# Mutating a helical minibinder against FMN reductase (NADPH)

The target was FMN reductase (NADPH) from Bacillaceae.

Target sequence: MKDIVIISSSTSTKSRLNGIVQYVQRKWENEGLNVCQVNIRELPAESLINSDFHDAEIKEALNKIEKSIGIVIAGPVYKASYSGVLKTFLDLIPQNGLKNKVILPVFIGGTIAHLLSLEYALKPVLSVLGGKHFVTGVYAIDDWIKREDNYEFILSDELTERLNIATEELSEELIWQALRPQGTKL

Starting binder sequence: MSARERRRAELRRQKLELAKYMFRIIRQIIAAEESDEPDAPARIPPLKAELRAAFQEYLRPAREERRLQ

Predicted structure:
């Protein structure tokens, strides 16, 4: 069982987004959480385009999400929104597939104006899937991440501070959710 | 390393140890919620009490660390 699944819509193994994903995964693993990734680009592209939810790799990815309690939705900002690659995978998540999960959006790209547009584009889709427990998202600028050799990245202090706050918020919300009573009480 | 930096590092270590403990409890709660065993529901209230106590111990160093930033 995985505590957190990071759904990454990165289109390249050299994407600066991978620096963020590496950082948050390491941070949570140091806290004793079990973390895994669903890298959408590694799924069969024909199955994504044809909505083949019977594909074995798609079913494995969906099973990881089903068994998780925390979800990171990560991607580049494309055209003031999330990517089409992300949407091909979100279309395969079953109804209520994000119910009772704590969700952290993590995006990289544009300006503050794209932040607001992204929120209005993404959250209705996640809400239809049953997602309603969002922590404050992280919206990074490309200049905050420097590429190094061997798929290494250097993150700015500003970005690491934002990621520390966001990862702590998600961890704390997971604890709050576990403390909540089951069902209705009078 | 300054005194402020040493205090922040110590608070971080305390938080990490408590976090590891709390997520072990959370996994036990989830396992009990998913179990078909007749006594599984009875295991949940003591686990939640233990988690609540640990979370209270976690909140003190977390608040102090935020103040030192």
């Amino acid at each position: 069982m995985k505590d957190i699944v990071i759904i990454s819509s990165s289109t390249s193994t050299k994407s600066r987004l991978n620096g963020i994903v590496q950082y948050v995964q390491r941070k949570w693993e140091n806290e004793g959480l079990n973390v895994c990734q669903v890298n959408i680009r590694e799924l069969p592209a024909e199955s994504l385009i044809n909505s083949d939810f019977h594909d074995a790799e798609i079913k494995e990815a969906l099973n990881k999400i089903e068994k998780s309690i925390g979800i990171v939705i990560a991607g580049p900002v494309y055209k003031a929104s999330y990517s089409g690659v992300l949407k091909t995978f979100l279309d395969l998540i079953p109804q209520n597939g994000l119910k009772n999960k704590v969700i952290l959006p993590v995006f990289i790209g544009g300006t503050i104006a794209h932040l607001l547009s992204l929120e209005y584009a993404l959250k209705p889709v996640l809400s239809v899937l049953g997602g309603k427990h969002f922590v404050t998202g992280v919206y990074a600028i490309d200049d905050w991440i420097k590429r190094e050799d061997n798929y290494e990245f250097i993150l700015s202090d500003e970005l690491t501070e934002r990621l520390n706050i966001a990862t702590e918020e998600l961890s704390e919300e997971l604890i709050w959710q576990a403390l909540r009573p089951q069902g209705t009480k009078l | 390393m300054s005194a402020r930096e040493r205090r922040r590092a110590e608070l971080r270590r305390q938080k990490l140890e408590l976090a590891k403990y709390m997520f072990r409890i959370i996994r036990q709660i989830i396992a009990a919620e998913e179990s078909d065993e007749p006594d599984a529901p009875a295991r949940i209230p003591p686990l939640k009490a233990e988690l609540r106590a640990a979370f209270q111990e976690y909140l003190r160093p977390a608040r102090e660390e935020r103040r030192l930033q």

Every structure and every effect on binding described here was computed rather than measured.

## E33R

The first variant carried E33R in helix 1 and left predicted binding essentially unchanged. The glutamate had only grazed target Q182. Arginine reached target A178 and R180 as well, but just as lightly, and binder L51 lost its packing against target A178. Neither side chain took a firm hold, which probably explains why reversing the charge mattered so little. The starting design remained the template.

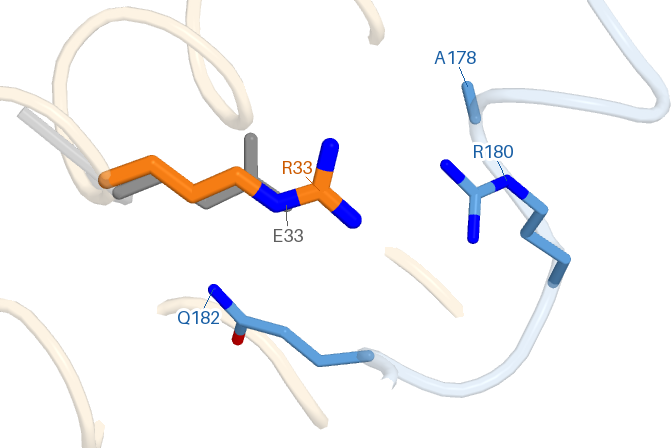
E33R beside target A178, R180 and Q182, with the old side chain in gray, the new one in orange and target residues in blue. In every panel, a dashed line is a polar contact in that particular model; the text counts only contacts that most of the models share.

## K20R

K20R, also in helix 1, made no appreciable difference to predicted binding. Lysine had rested against target E31, and the two residues shared a hydrogen bond between their backbones. Arginine kept the packing but bonded to the backbone of target N30 instead. This looked like an even trade between two long, positive residues, and the mutation was not kept.

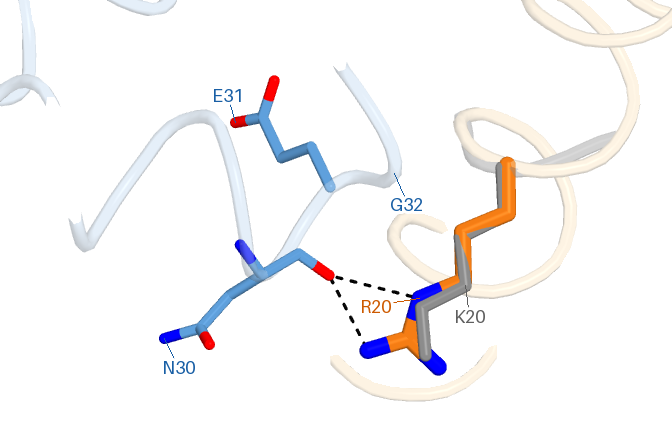
K20R with target N30, E31 and G32.

## M1S/A19F

Together, M1S and A19F were predicted to improve binding, and this variant became the template. The binder's first residue had no lasting contact with the target as either methionine or serine. In helix 1, A19 had scarcely reached target E31, whereas phenylalanine lay against target E31, S171 and I175. Binder Y58 also gained a hydrogen bond to target E168.

A ring filling space that a methyl group left open is the likeliest explanation, although neither mutation was tested alone.

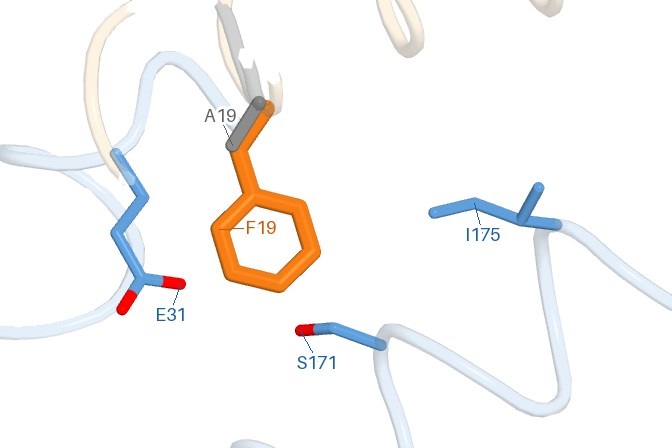
A19F with target E31, S171 and I175.

## F19H/E33D

Predicted binding held level with the helix 1 pair F19H/E33D, so the template stayed as it was. Histidine still leaned on target E31 and added a hydrogen bond to its backbone, but gave up the packing on target S171 and I175. Binder D33 only brushed target K185. Nearby, binder K20 exchanged its contacts with target E31 for packing on G32, and the bond from binder Y58 to target E168 disappeared.

The new polar contact may have offset these losses. Position 19 thus seemed able to use either ring, with no strict need for phenylalanine's particular contacts.

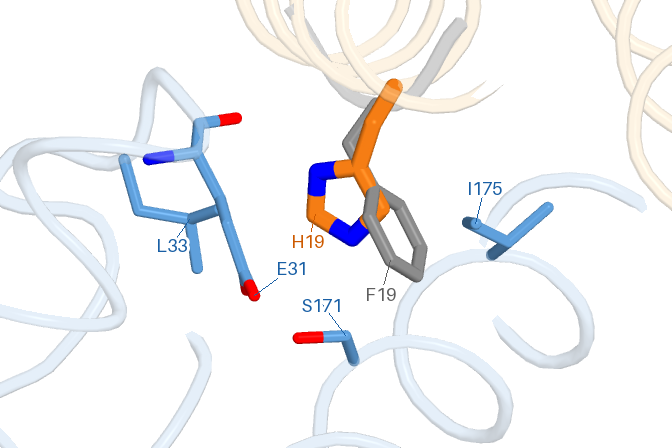
F19H with target E31, L33, S171 and I175.

## R27Q

With R27Q in helix 1, predicted binding was stronger. Arginine had formed a salt bridge with target D3 and a hydrogen bond to the backbone of target G32. Glutamine preserved the backbone bond, met D3 through a hydrogen bond and settled against target M1. Binder F23 gained packing on target E31, while binder K20 lost its backbone bond to that residue.

An exposed salt bridge often contributes little, because both charges are already well served by water. The shorter, neutral amide may have fitted these target loops better while satisfying the same partners. R27Q was carried forward.

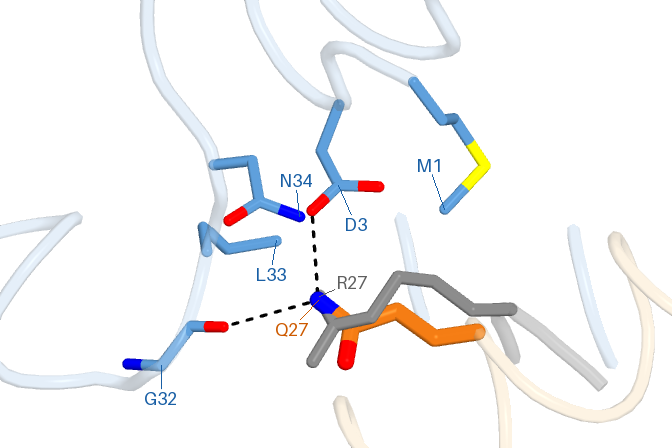
R27Q with target M1, D3, G32, L33 and N34.

## K15M/K20R

Combining K15M and K20R in helix 1 was predicted neither to improve nor to impair binding. Methionine could not replace the salt bridge from K15 to target E168, and binder Y58 lost its bond to the same glutamate. On the other hand, R20 formed hydrogen bonds to both the backbone and the side chain of target N30, and binder L16 also came to rest against N30. Gains there may have balanced the losses at E168. Neither mutation was retained.

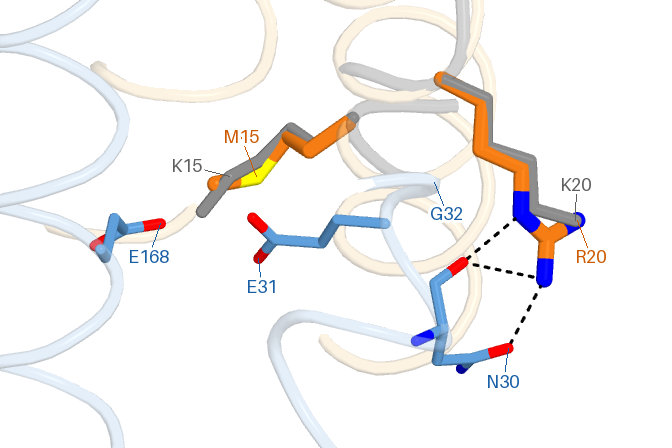
K15M and K20R with target N30, E31, G32 and E168.

## E33R on the M1S/A19F/R27Q template

Tried on the updated template, E33R again left predicted binding about where it was. Here the glutamate had no consistent partner, and arginine merely skimmed target A178, G183, T184 and K185. Binder K48 lost its hydrogen bond to the backbone of target A178. Simply reaching toward the target's C-terminal tail appeared to offer no net benefit, and the template kept E33.

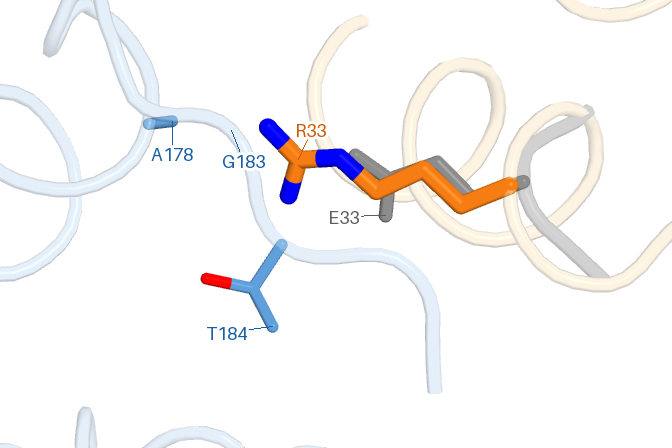
E33R with target A178, G183 and T184.

## E33R/K48Q

Pairing E33R with K48Q in helix 2 made predicted binding far weaker, and the variant was discarded. The local contacts gave little warning. Like lysine, Q48 bonded to the backbone of target A178 and R180, and it added packing on L179. R33 now bonded to the backbone of target Q177, A178 and R180.

Farther away, the salt bridge from binder K15 to target E168 broke, binder F19 shifted from target I175 to L33, and binder F23 left target E31, although binder K20 gained packing on target G32. The binder may have settled into a poorer overall fit. Lysine's charge may also have suited the exposed carbonyls at the end of the target helix. Since E33R alone was neutral, suspicion fell on K48Q or on the combination.

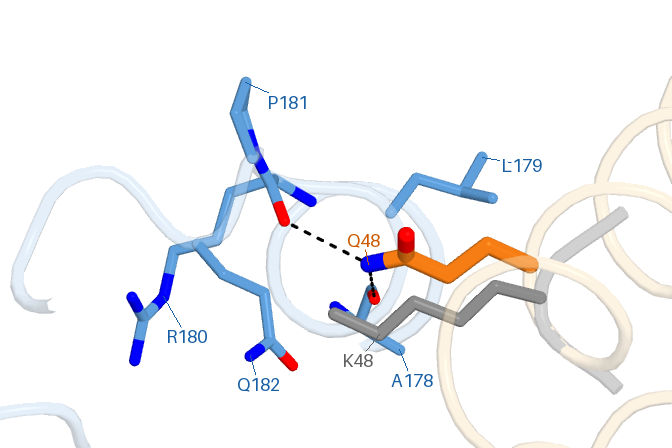
K48Q with target A178, L179, R180, P181 and Q182.

## Y58L

Y58L in helix 2 was predicted to impair binding. Tyrosine had lain against target E172 and formed hydrogen bonds with both E168 and E172. Leucine, shorter and without a polar group, made only glancing contact with E172. This acidic stretch of the target helix apparently rewarded a side chain with both reach and a hydroxyl group, so Y58 stayed.

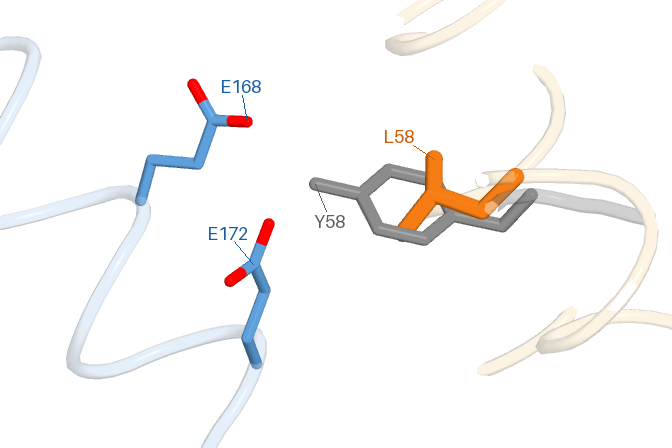
Y58L with target E168 and E172.

## I30V

Trimming a helix 1 side chain with I30V had no clear effect on predicted binding. Isoleucine had touched both target M1 and I69, while valine, one carbon smaller, held on to M1 alone. The I69 contact therefore seemed dispensable, but the mutation brought no advantage and was left out.

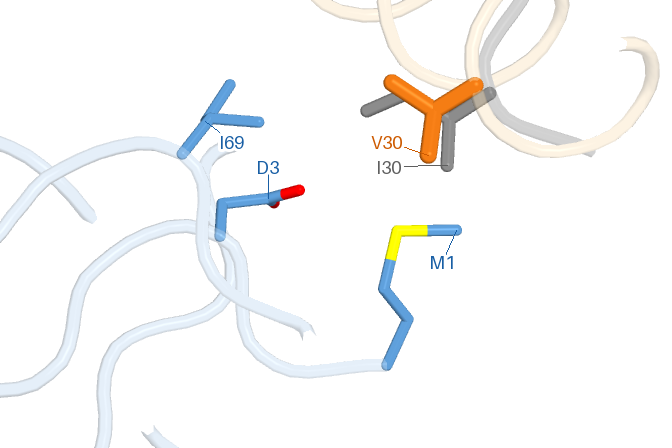
I30V with target M1, D3 and I69.

## M22F

Predicted binding was weaker with M22F in helix 1. Both side chains packed against target I175, so the differences lay elsewhere, along binder helix 2. L51 lost target A178 and F55 lost target L179, while R52 gained a bond to the backbone of target L179 and L59 reached target W176. In helix 1, L16 picked up target N30.

One reading is that the rigid ring disturbed neighboring hydrophobic packing that flexible methionine had allowed, and the added contacts did not compensate. The template kept M22.

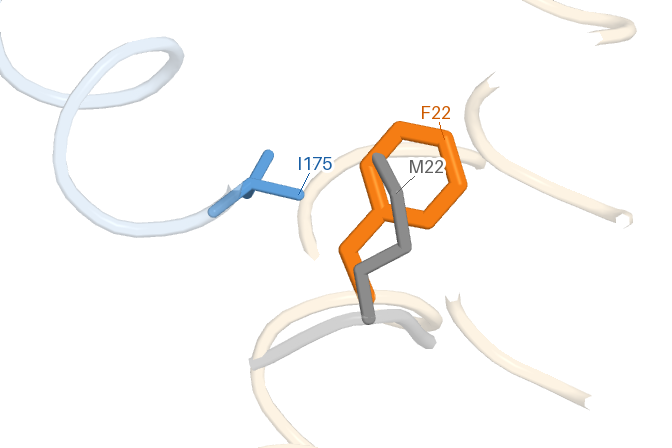
M22F with target I175.

## L59R/Q69A

The L59R/Q69A variant matched the template in predicted binding and was not adopted. Position 59 in helix 2 and position 69 at the binder's C-terminus had no stable contact with the target before or after mutation, which was consistent with the lack of effect.

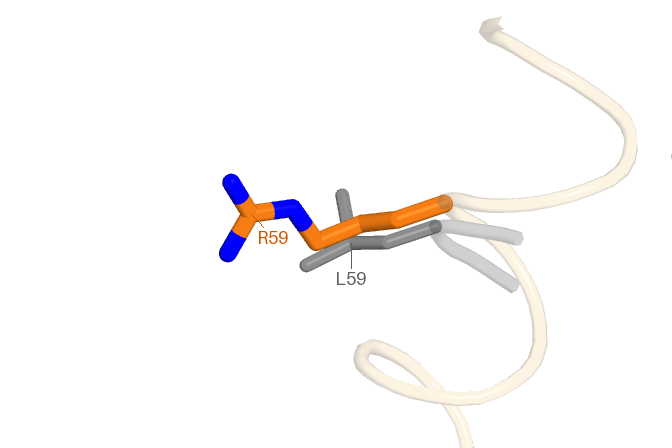
L59R, with no target residue close enough to be drawn.

## M22R

M22R in helix 1 was predicted to impair binding severely and was rejected. Methionine had sat against target I175, but the arginine variant could not be placed reliably on the target, so there were no new contacts to interpret. Bringing a charge onto a hydrophobic surface costs favorable interactions with water, which is a plausible cause. Taken with M22F, the result suggested that this position needed a side chain both nonpolar and adaptable in shape.

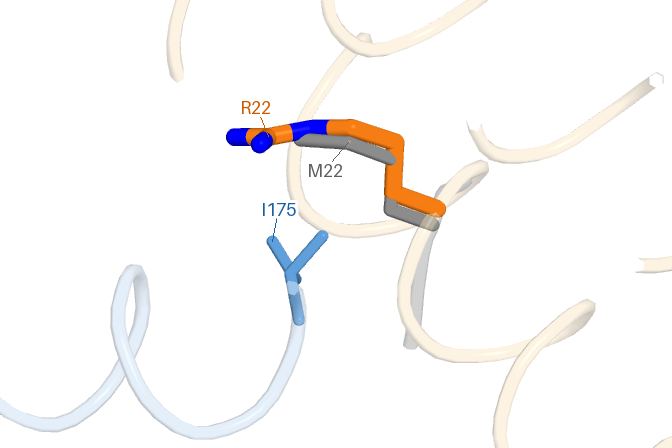
M22R with target I175.

## L16F

Enlarging a helix 1 side chain with L16F led to weaker predicted binding, and leucine was retained. Phenylalanine kept leucine's contact with target E31 and extended to N30, but binder F23 lost its own contact with E31. The ring may have been an awkward fit against this polar part of the target, though the contacts alone did not settle the cause.

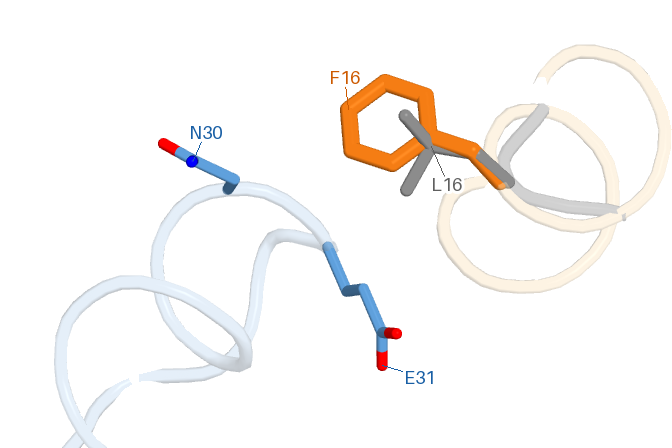
L16F with target N30 and E31.

## K20R/I26V

K20R/I26V, both in helix 1, produced no real shift in predicted binding and was not carried forward. R20 again bonded to the backbone of target N30 while resting on E31. Isoleucine at position 26 had spanned target I175 and A178, whereas valine reached only A178, and binder F19 also lost contact with I175. Either these losses were minor or the arginine's bond made up for them.

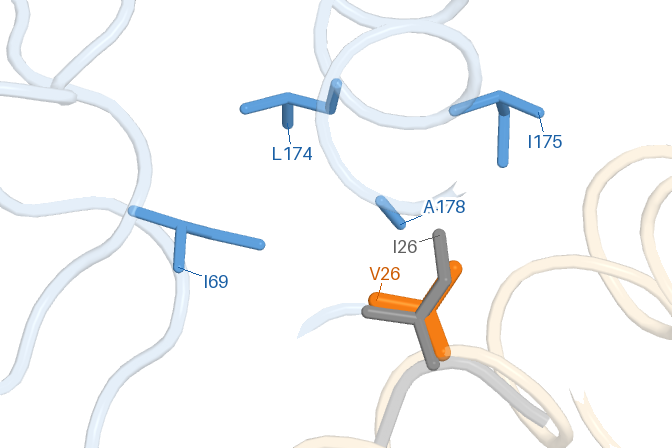
I26V with target I69, L174, I175 and A178.

## The final design: M1S/A19F/R27Q

The best design overall carried M1S/A19F/R27Q. Its predicted binding was stronger than that of the starting binder, and its interface was modelled with confidence.

Final binder sequence: SSARERRRAELRRQKLELFKYMFRIIQQIIAAEESDEPDAPARIPPLKAELRAAFQEYLRPAREERRLQ

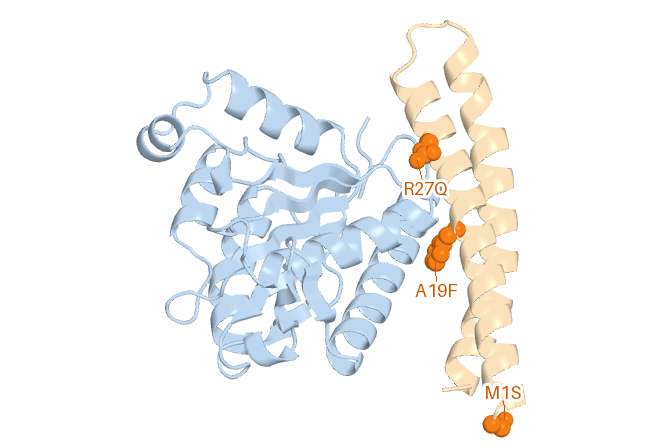
The whole final complex, with the target in pale blue, the binder in pale orange and the side chains changed by M1S/A19F/R27Q as orange spheres.

## What this target wants from a binder

The predictions favored a hydrophobic face against the target helix from S171 to L179, centered on I175. Binder F19, M22, F23, I26, L51 and F55 supplied it. A ring appeared useful at position 19, while methionine did better at 22 than either an aromatic or a charged residue. Valine was tolerated at 30 and, alongside K20R, at 26.

Around that core, the predictions favored well-placed polar groups: glutamine at binder position 27 for target D3 and G32, tyrosine at 58 for target E168 and E172, and probably lysine at 48 for the target backbone at A178 and R180. Binder K15 and R66 added salt bridges to target E168 and E172, respectively, though their individual value was not isolated.

The mutations to avoid, on these predictions, were above all M22R and the E33R/K48Q pair, followed by M22F, L16F and Y58L. Extra contacts alone were a poor guide, since several variants that gained them also disturbed existing packing and were predicted to bind more weakly.